Mutating a nanobody against a hydrophobin from the Hyaloscypha hepaticicola/Rhizoscyphus ericae species complex

The starting design was a 118-residue nanobody that lay against this hydrophobin using its CDR loops and a good part of its framework. All structures and binding changes here came from computer prediction, with nothing measured at the bench.

Target sequence: MRFSTTSLMPLLPLLTTTTTAFSCNSTFPLTVCCGAYIPYETGSATDLAIFCGPAPLNSTIDMATNITSTEAYCPAAASVTDQRYPGCCQRYESREEMAFNCLPQ

Starting nanobody sequence: QVQLQESGGGLVQAGGSLRLSCAASGSPVSRYSPGWYRQAPGKEREFVAAILRSGSTVYADSVKGRFTISRDNAKNTVYLQMNSLKPEDTAVYYCAVYDSSRGGSFYWGQGTQVTVSS

Predicted starting complex, target first:
Amino acid sequence: MRFSTTSLMPLLPLLTTTTTAFSCNSTFPLTVCCGAYIPYETGSATDLAIFCGPAPLNSTIDMATNITSTEAYCPAAASVTDQRYPGCCQRYESREEMAFNCLPQ
Amino acid sequence: QVQLQESGGGLVQAGGSLRLSCAASGSPVSRYSPGWYRQAPGKEREFVAAILRSGSTVYADSVKGRFTISRDNAKNTVYLQMNSLKPEDTAVYYCAVYDSSRGGSFYWGQGTQVTVSS
Repeated sequence: MRFSTTSLMPLLPLLTTTTTAFSCNSTFPLTVCCGAYIPYETGSATDLAIFCGPAPLNSTIDMATNITSTEAYCPAAASVTDQRYPGCCQRYESREEMAFNCLPQ
Repeated sequence: QVQLQESGGGLVQAGGSLRLSCAASGSPVSRYSPGWYRQAPGKEREFVAAILRSGSTVYADSVKGRFTISRDNAKNTVYLQMNSLKPEDTAVYYCAVYDSSRGGSFYWGQGTQVTVSS
């Protein structure tokens, strides 16, 4: 009651968040879900990513062609502020929960 | 469950300095990877700085060389020293900690306003 703003929580961007499926190409093949993407410097082509884990995979089969399609996704978090975001990376270091040379998706 | 309270924000002239503090309670800050984030009006929240599990620090390019994150585990407190402040640094600054032991959760403070006047 003290403030005119009952400001809730910091809001994460509503861009490519949450459960949108994604896939990575052979140049950046590792599918990850990360808390932050940080350019190595202004204008860098790729980012360092932190607070990362491997993205869960979902596979489907087209029964007409018998072709399997596999896509990654980042599970919806209980809170927007806990959400991790999709990325395609060249290297992942599980001990540090970091990923390198990443393209945010 | 850990609770975070930021302090040290305020009004400062360009070129000046501020030190933000983030007091943690309910759990030792040493169990987490602490960080600072900021959000200017009408803009998306952006990453500022973090201390990783290894103890290494990471900074957004826009603040490198000007801001320093640190922690004092004995005081259960995380700091952001902000030097050479610019009007572009005006924002609400949030402390957060990342808990890798819980499958990747964040815990956030309430924020403190920093206003840099030209």

Numbering runs sequentially along each chain, not by an antibody scheme. The nanobody's Ser33, Ala50, Tyr98 and Phe106 gathered around the target's Phe51, while its framework Phe47 covered target Ala36, Ile38 and Ile50. In CDR2, Arg53 formed a salt bridge with target Glu97, and Ser54 hydrogen-bonded to target Glu96. Every mutation below was in the nanobody, and each mutant was compared with the baseline, meaning the best design up to that point.

Ala50→Ile enlarged a CDR2 residue whose methyl group rested against target Phe51. Predicted binding was reduced, and the model could not place the mutant with confidence. Isoleucine is hydrophobic, but its branched side chain probably needed more room than this spot offered.

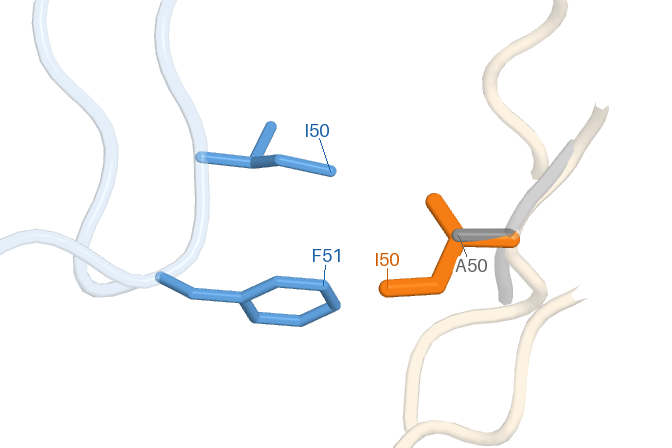
Ala50→Ile overlaid on the baseline pose near target Ile50 and Phe51, with the old side chain gray, the new one orange and target residues blue. Dashes in these pictures mark polar contacts in a single prediction; the text goes by what most predictions agree on, which may be fewer bonds.

Phe106→His altered a CDR3 ring that touched target Gly35, Phe51 and Asp82. This mutant came out behind in the prediction, with no reliable pose. Histidine is smaller and more polar, so it may have made a poorer partner for the target's phenylalanine.

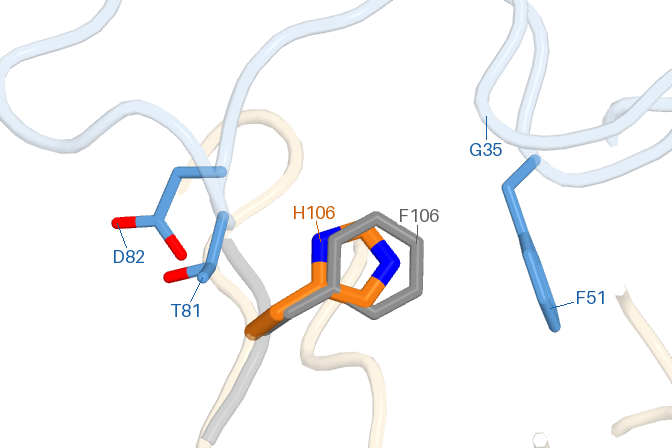
Phe106→His overlaid on the baseline pose, with target Gly35, Phe51, Thr81 and Asp82.

Tyr98→Ile replaced a CDR3 residue that lay against target Phe51 and Glu97 and hydrogen-bonded to target Arg84 and Glu97. The model rated it less likely to bind and settled on no clear arrangement. An aliphatic side chain presumably could not reproduce the reach and flat face of the ring.

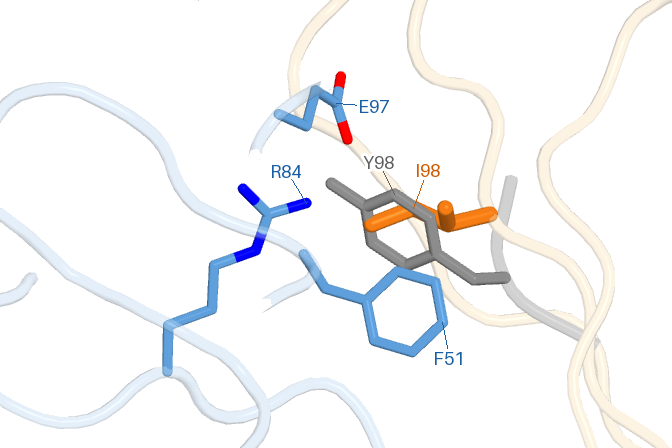
Tyr98→Ile beside target Phe51, Arg84 and Glu97.

Tyr98→Ala removed that same ring and its hydrogen bonds, and was paired with Ser105→Gly at a CDR3 position lacking any steady target contact. The pair was predicted to bind worse, and its placement was uncertain. A gap beside target Phe51 is a plausible cause, although glycine could also have loosened the loop.

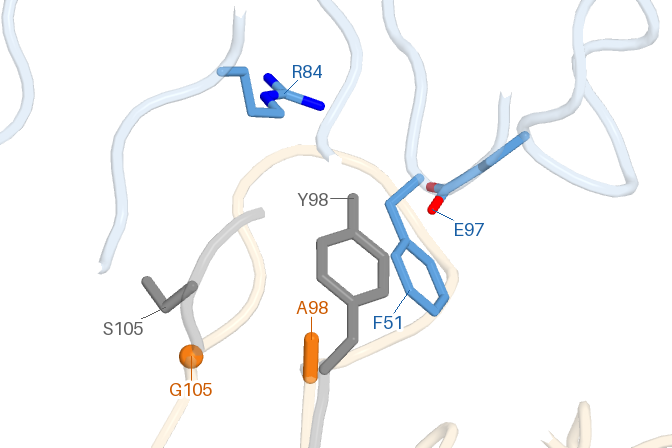
Tyr98→Ala and Ser105→Gly overlaid on the baseline pose, with target Phe51, Arg84 and Glu97.

Tyr98→Asp put a short acid where the tyrosine had spanned target Phe51, Arg84 and Glu97. It was predicted to destabilize the complex, and no dependable pose emerged. Aspartate might in principle pair with Arg84, but it gave up the aromatic surface and probably brought negative charge too near Glu97.

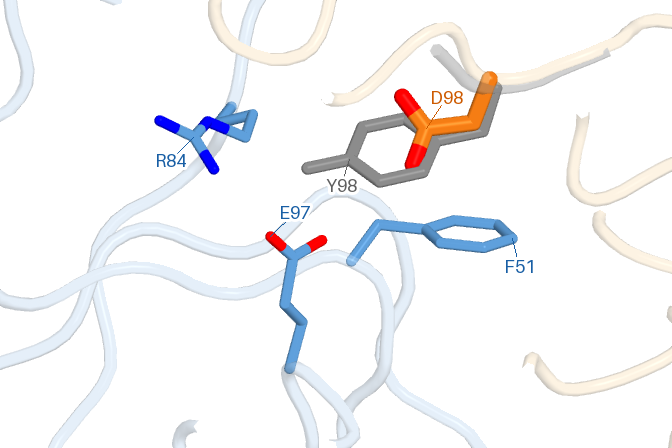
Tyr98→Asp overlaid on the baseline pose, with target Phe51, Arg84 and Glu97.

Tyr98→Asp was then combined with Phe106→Asn, exchanging both CDR3 rings that touched target Phe51 for small polar groups. Predicted binding fell, again without a trustworthy pose. Asp98 had already been unfavorable alone, so this said little about Asn106 except that it offered no rescue.

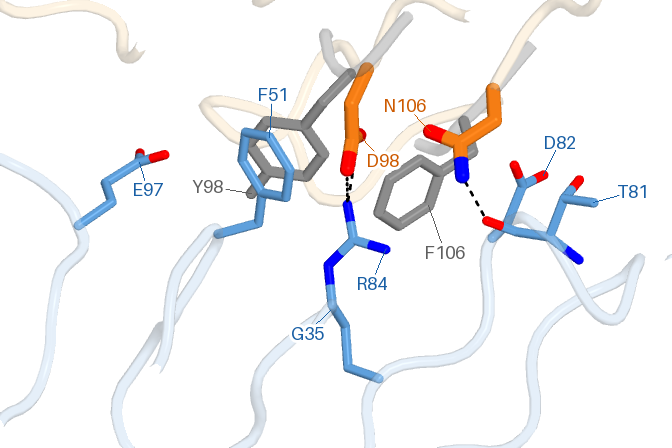
Tyr98→Asp and Phe106→Asn with target Gly35, Phe51, Thr81, Asp82, Arg84 and Glu97.

Ala50→Trp with Tyr98→Ile added a large ring at one contact with target Phe51 and took a ring away from another. The combination came out behind in the prediction and could not be docked convincingly. Tryptophan evidently did not compensate for the missing tyrosine, though its own effect was not isolated.

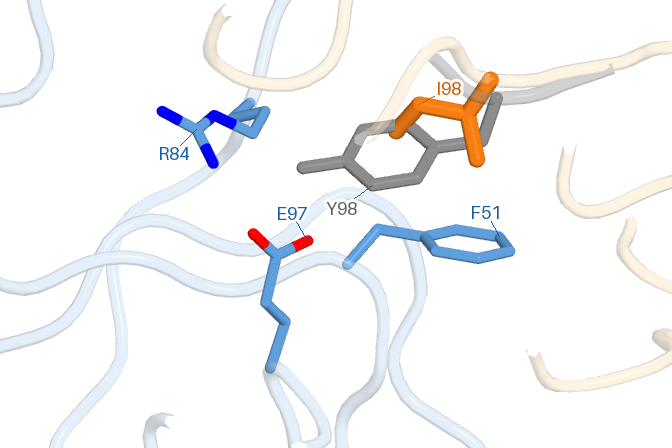
Tyr98→Ile from the double mutant, overlaid on the baseline pose with target Phe51, Arg84 and Glu97.

Pro34→Ala changed a CDR1 residue that had no consistent contact with the target. Predicted binding was greatly improved, and this mutant became the baseline. Ala34 itself only grazed target Phe51, but the nanobody's Tyr37 and Phe47 now leaned on that ring, and its Ser33 gained a hydrogen bond to target Glu97. Its Leu52 lost contact with target Ile50. The benefit was probably indirect: proline restricts the backbone and lacks an amide hydrogen, so replacing it may have let the neighboring framework settle around Phe51.

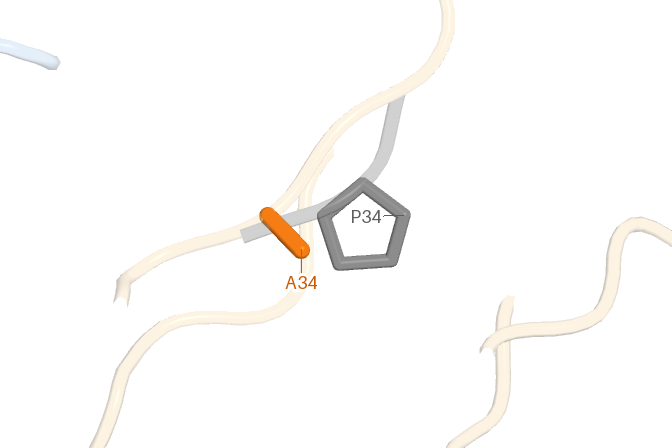
Pro34→Ala, with no target residue close enough to be drawn.

With Ala34 in place, Ala50→Arg swapped the methyl group beside target Phe51 for a long, charged side chain. The mutant was far less likely to bind, by the model, and had no well-defined pose. Despite the target glutamates nearby, crowding seems the simplest explanation, and it would fit isoleucine and tryptophan here too.

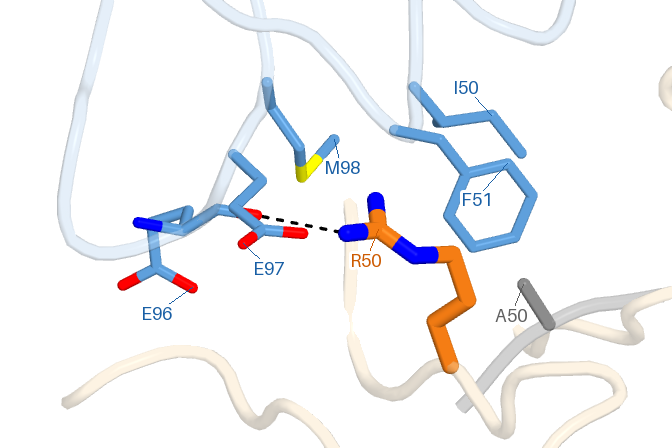
Ala50→Arg with target Ile50, Phe51, Glu96, Glu97 and Met98.

Ala34→Arg came together with Ser100→Leu. The alanine had only brushed target Phe51, whereas the CDR3 serine touched and hydrogen-bonded to target Glu97. Predicted binding dropped sharply. Arg34 still made only glancing contact, and Leu100 lay against Glu97 without the hydrogen bond, while the nanobody's Tyr98 gained one to the backbone of target Phe51. Either a greasy group beside the carboxylate or extra bulk at position 34 could have been responsible.

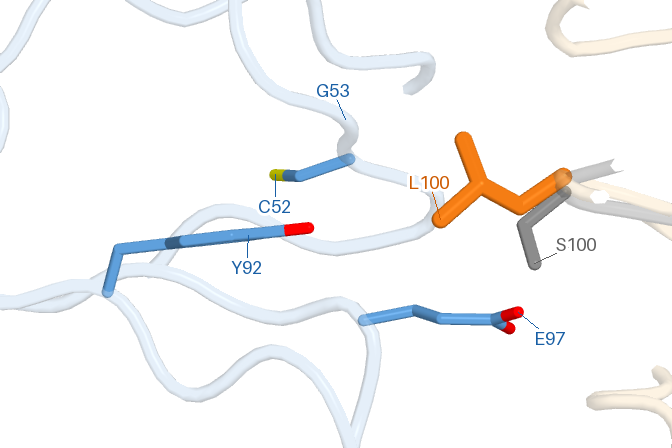
Ser100→Leu from the double mutant, with target Cys52, Gly53, Tyr92 and Glu97.

Phe106→Ala cut away the ring that, in this baseline, rested on target Phe51 and Asp82. It was predicted to bind much worse, leaving the pose unresolved. Taken with the histidine result, this suggested that the position needed a large nonpolar surface.

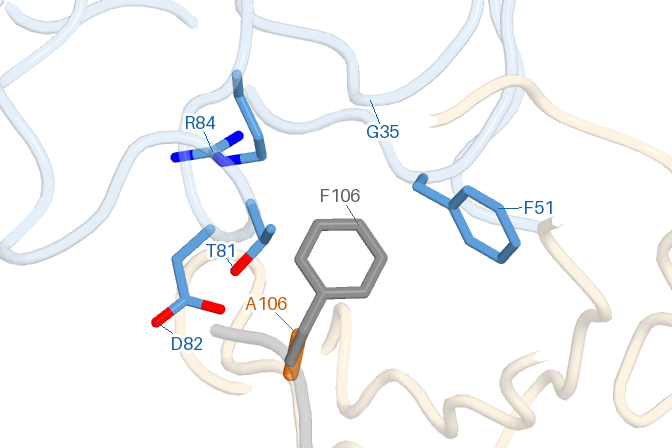
Phe106→Ala overlaid on the baseline pose, with target Gly35, Phe51, Thr81, Asp82 and Arg84.

Leu52→Tyr enlarged a CDR2 side chain nestled against target Glu96 and Met98. The model predicted a strongly destabilized complex and found no convincing placement. A longer, rigid ring may not have fitted where leucine did.

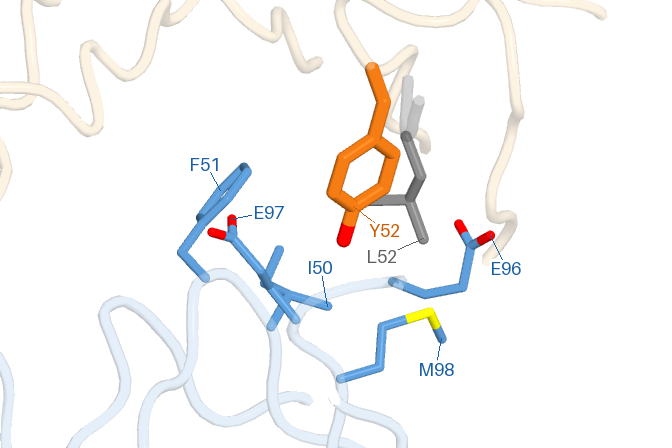
Leu52→Tyr with target Ile50, Phe51, Glu96, Glu97 and Met98.

Tyr98→Phe and Gly104→Pro were made together in CDR3. By now the tyrosine touched target Phe51, Cys52, Arg84 and Glu97, with hydrogen bonds to Arg84 and the Cys52 backbone, while the glycine just skimmed Arg84. Predicted binding was improved, and both mutations entered the baseline. Phe98 kept the same neighbors without those hydrogen bonds, and Pro104 rested on target Asp82.

Elsewhere, the backbones of nanobody Arg53 and Ser100 gained hydrogen bonds to target Glu96 and Glu97, respectively. Nanobody Gly103 lost its bond to target Arg84, and nanobody Asp99 came close to the like-charged Glu97. The tyrosine hydroxyl thus looked dispensable, and proline may have steadied the loop, but neither mutation could be credited alone.

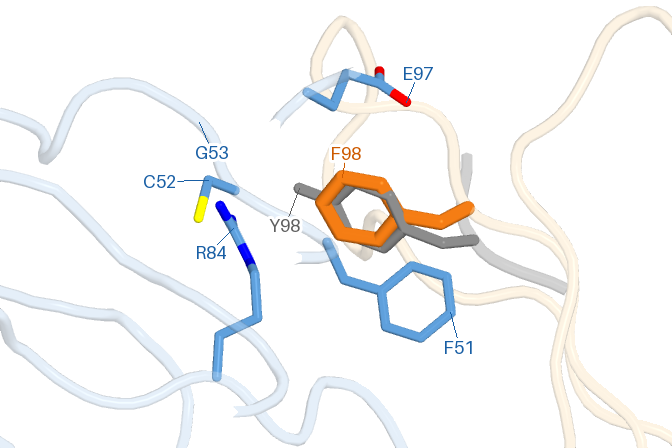
Tyr98→Phe from the double mutant, with target Phe51, Cys52, Gly53, Arg84 and Glu97.

Arg53→Asp reversed the charge of the CDR2 residue that formed the salt bridge with target Glu97 and hydrogen-bonded to target Arg95 and Glu96. It came out far behind in the prediction, with no credible pose. The likely reason was that an attraction to this acidic stretch had become a repulsion.

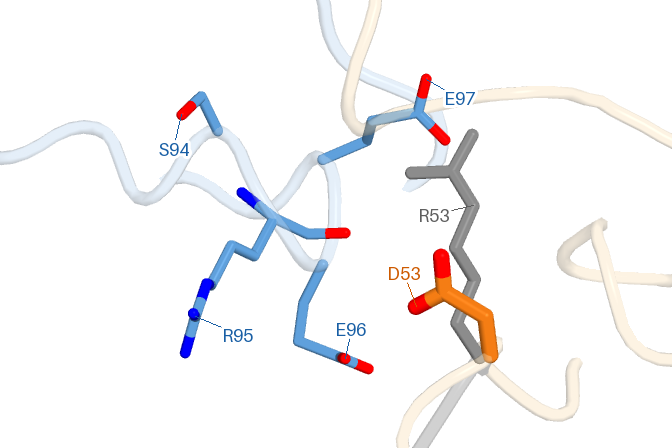
Arg53→Asp overlaid on the baseline pose, with target Ser94, Arg95, Glu96 and Glu97.

Phe98→Tyr restored the hydroxyl to the ring beside target Phe51, Cys52, Arg84 and Glu97, while Pro104→Arg replaced the proline on target Asp82. Predicted binding was greatly reduced, and the pose became uncertain. The previous baseline had docked with Tyr98 and differed from this mutant only at position 104, which pointed to the arginine. It may have been too bulky or been repelled by target Arg84.

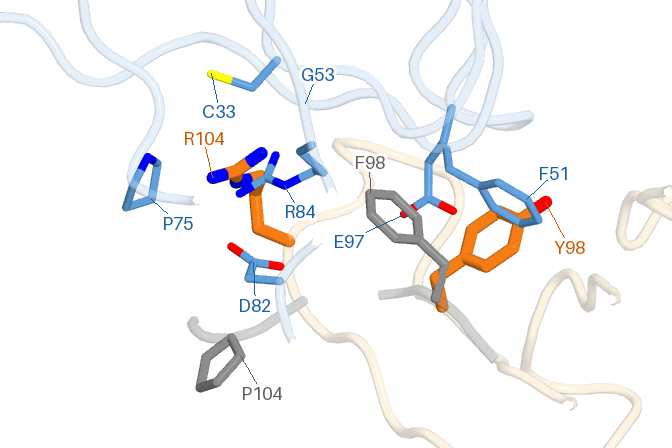
Phe98→Tyr and Pro104→Arg overlaid on the baseline pose, with target residues including Phe51, Asp82, Arg84 and Glu97.

Phe98→Asn substituted a small amide for the ring among target Phe51, Cys52, Arg84 and Glu97. The model judged it much less likely to bind. Asn98 still touched Phe51 and hydrogen-bonded to Arg84 and Glu97, but no longer reached Cys52. Nanobody Pro104 lost target Asp82 and nanobody Ser105 lost its bond to target Arg84, while the framework's Arg45 shifted from target Gln83 to Thr81 and its Trp108 bonded to Asp82. New hydrogen bonds apparently could not replace a ring that filled the space.

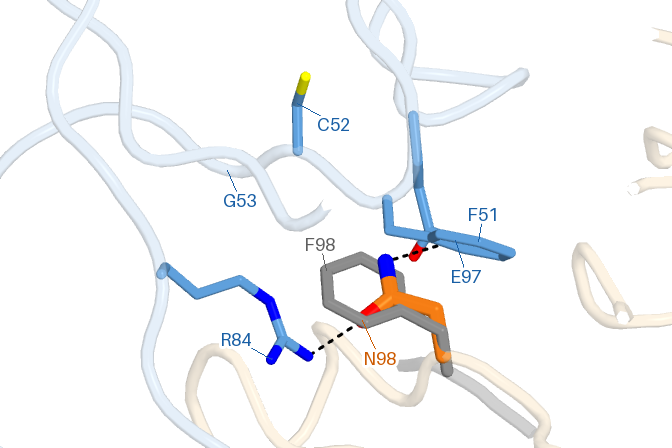
Phe98→Asn with target Phe51, Cys52, Gly53, Arg84 and Glu97.

Ser33→His and Phe98→Trp enlarged a CDR1 residue and a CDR3 residue that both touched target Phe51. The pair was predicted to bind far worse and could not be positioned reliably. Overcrowding around Phe51 is a reasonable guess, but either mutation could have caused it.

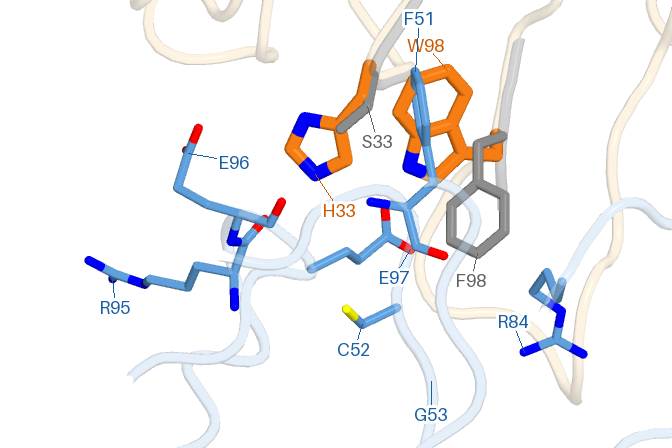
Ser33→His and Phe98→Trp overlaid on the baseline pose, with target residues including Phe51, Cys52, Arg84 and Glu97.

Ser100→Asp introduced a charge where serine had hydrogen-bonded to target Glu97 through both side chain and backbone. Predicted binding was much weaker. Asp100 kept the backbone bond and formed a salt bridge with target Arg84, but lost the side-chain bond to Glu97. Nanobody Trp108 gained a bond to target Asp82, while nanobody Tyr37, Arg45 and Pro104 lost their contacts with target Gly35, Gln83 and Asp82, respectively. Turning away from Glu97 and toward Arg84 may have pulled the wider interface out of line.

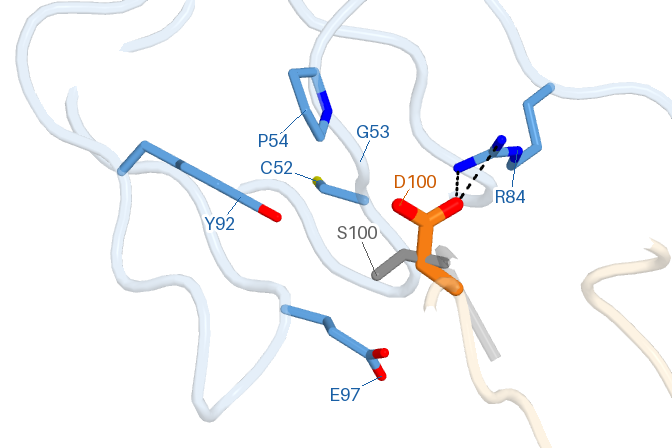
Ser100→Asp with target residues including Cys52, Arg84, Tyr92 and Glu97.

The best design overall carried Pro34→Ala, Tyr98→Phe and Gly104→Pro. It was predicted to bind far better than the starting nanobody, and its interface was modelled with confidence.

Final nanobody sequence: QVQLQESGGGLVQAGGSLRLSCAASGSPVSRYSAGWYRQAPGKEREFVAAILRSGSTVYADSVKGRFTISRDNAKNTVYLQMNSLKPEDTAVYYCAVFDSSRGPSFYWGQGTQVTVSS

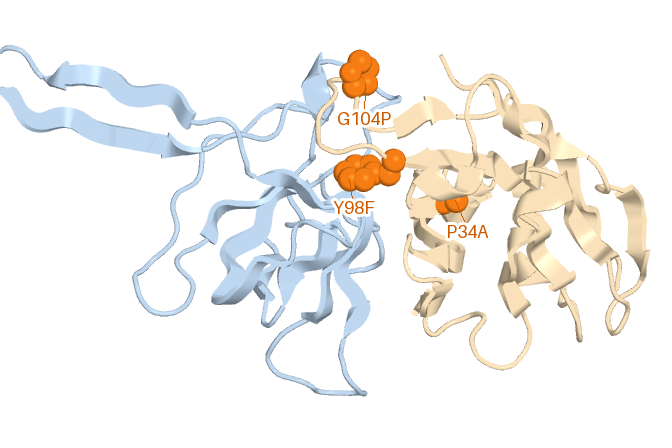
The final complex, with the target pale blue, the nanobody pale orange and side chains that differ from the start as orange spheres.

For this target, the predictions favor a close-fitting, largely aromatic surround for its Phe51. In the nanobody, that meant phenylalanine at 106, phenylalanine or tyrosine at 98 and a small alanine at 50, supported by Ser33, Tyr37 and Phe47. Alanine was preferred to proline at 34, probably for backbone reasons. Along the target's Glu96 to Met98 stretch, the favored nanobody residues were a compact hydrophobic Leu52, a positive Arg53 and a small, neutral hydrogen-bonding Ser100. Nanobody Pro104 sat against target Asp82, though its benefit was seen only alongside Phe98.

The predictions argue against extra bulk at nanobody positions 50 and 52, non-aromatic side chains at 98, small or polar ones at 106, arginine at 104, and acids at 53 or 100, next to target Glu97. A new hydrogen bond or salt bridge did not improve predicted binding when it came at the cost of the surrounding fit.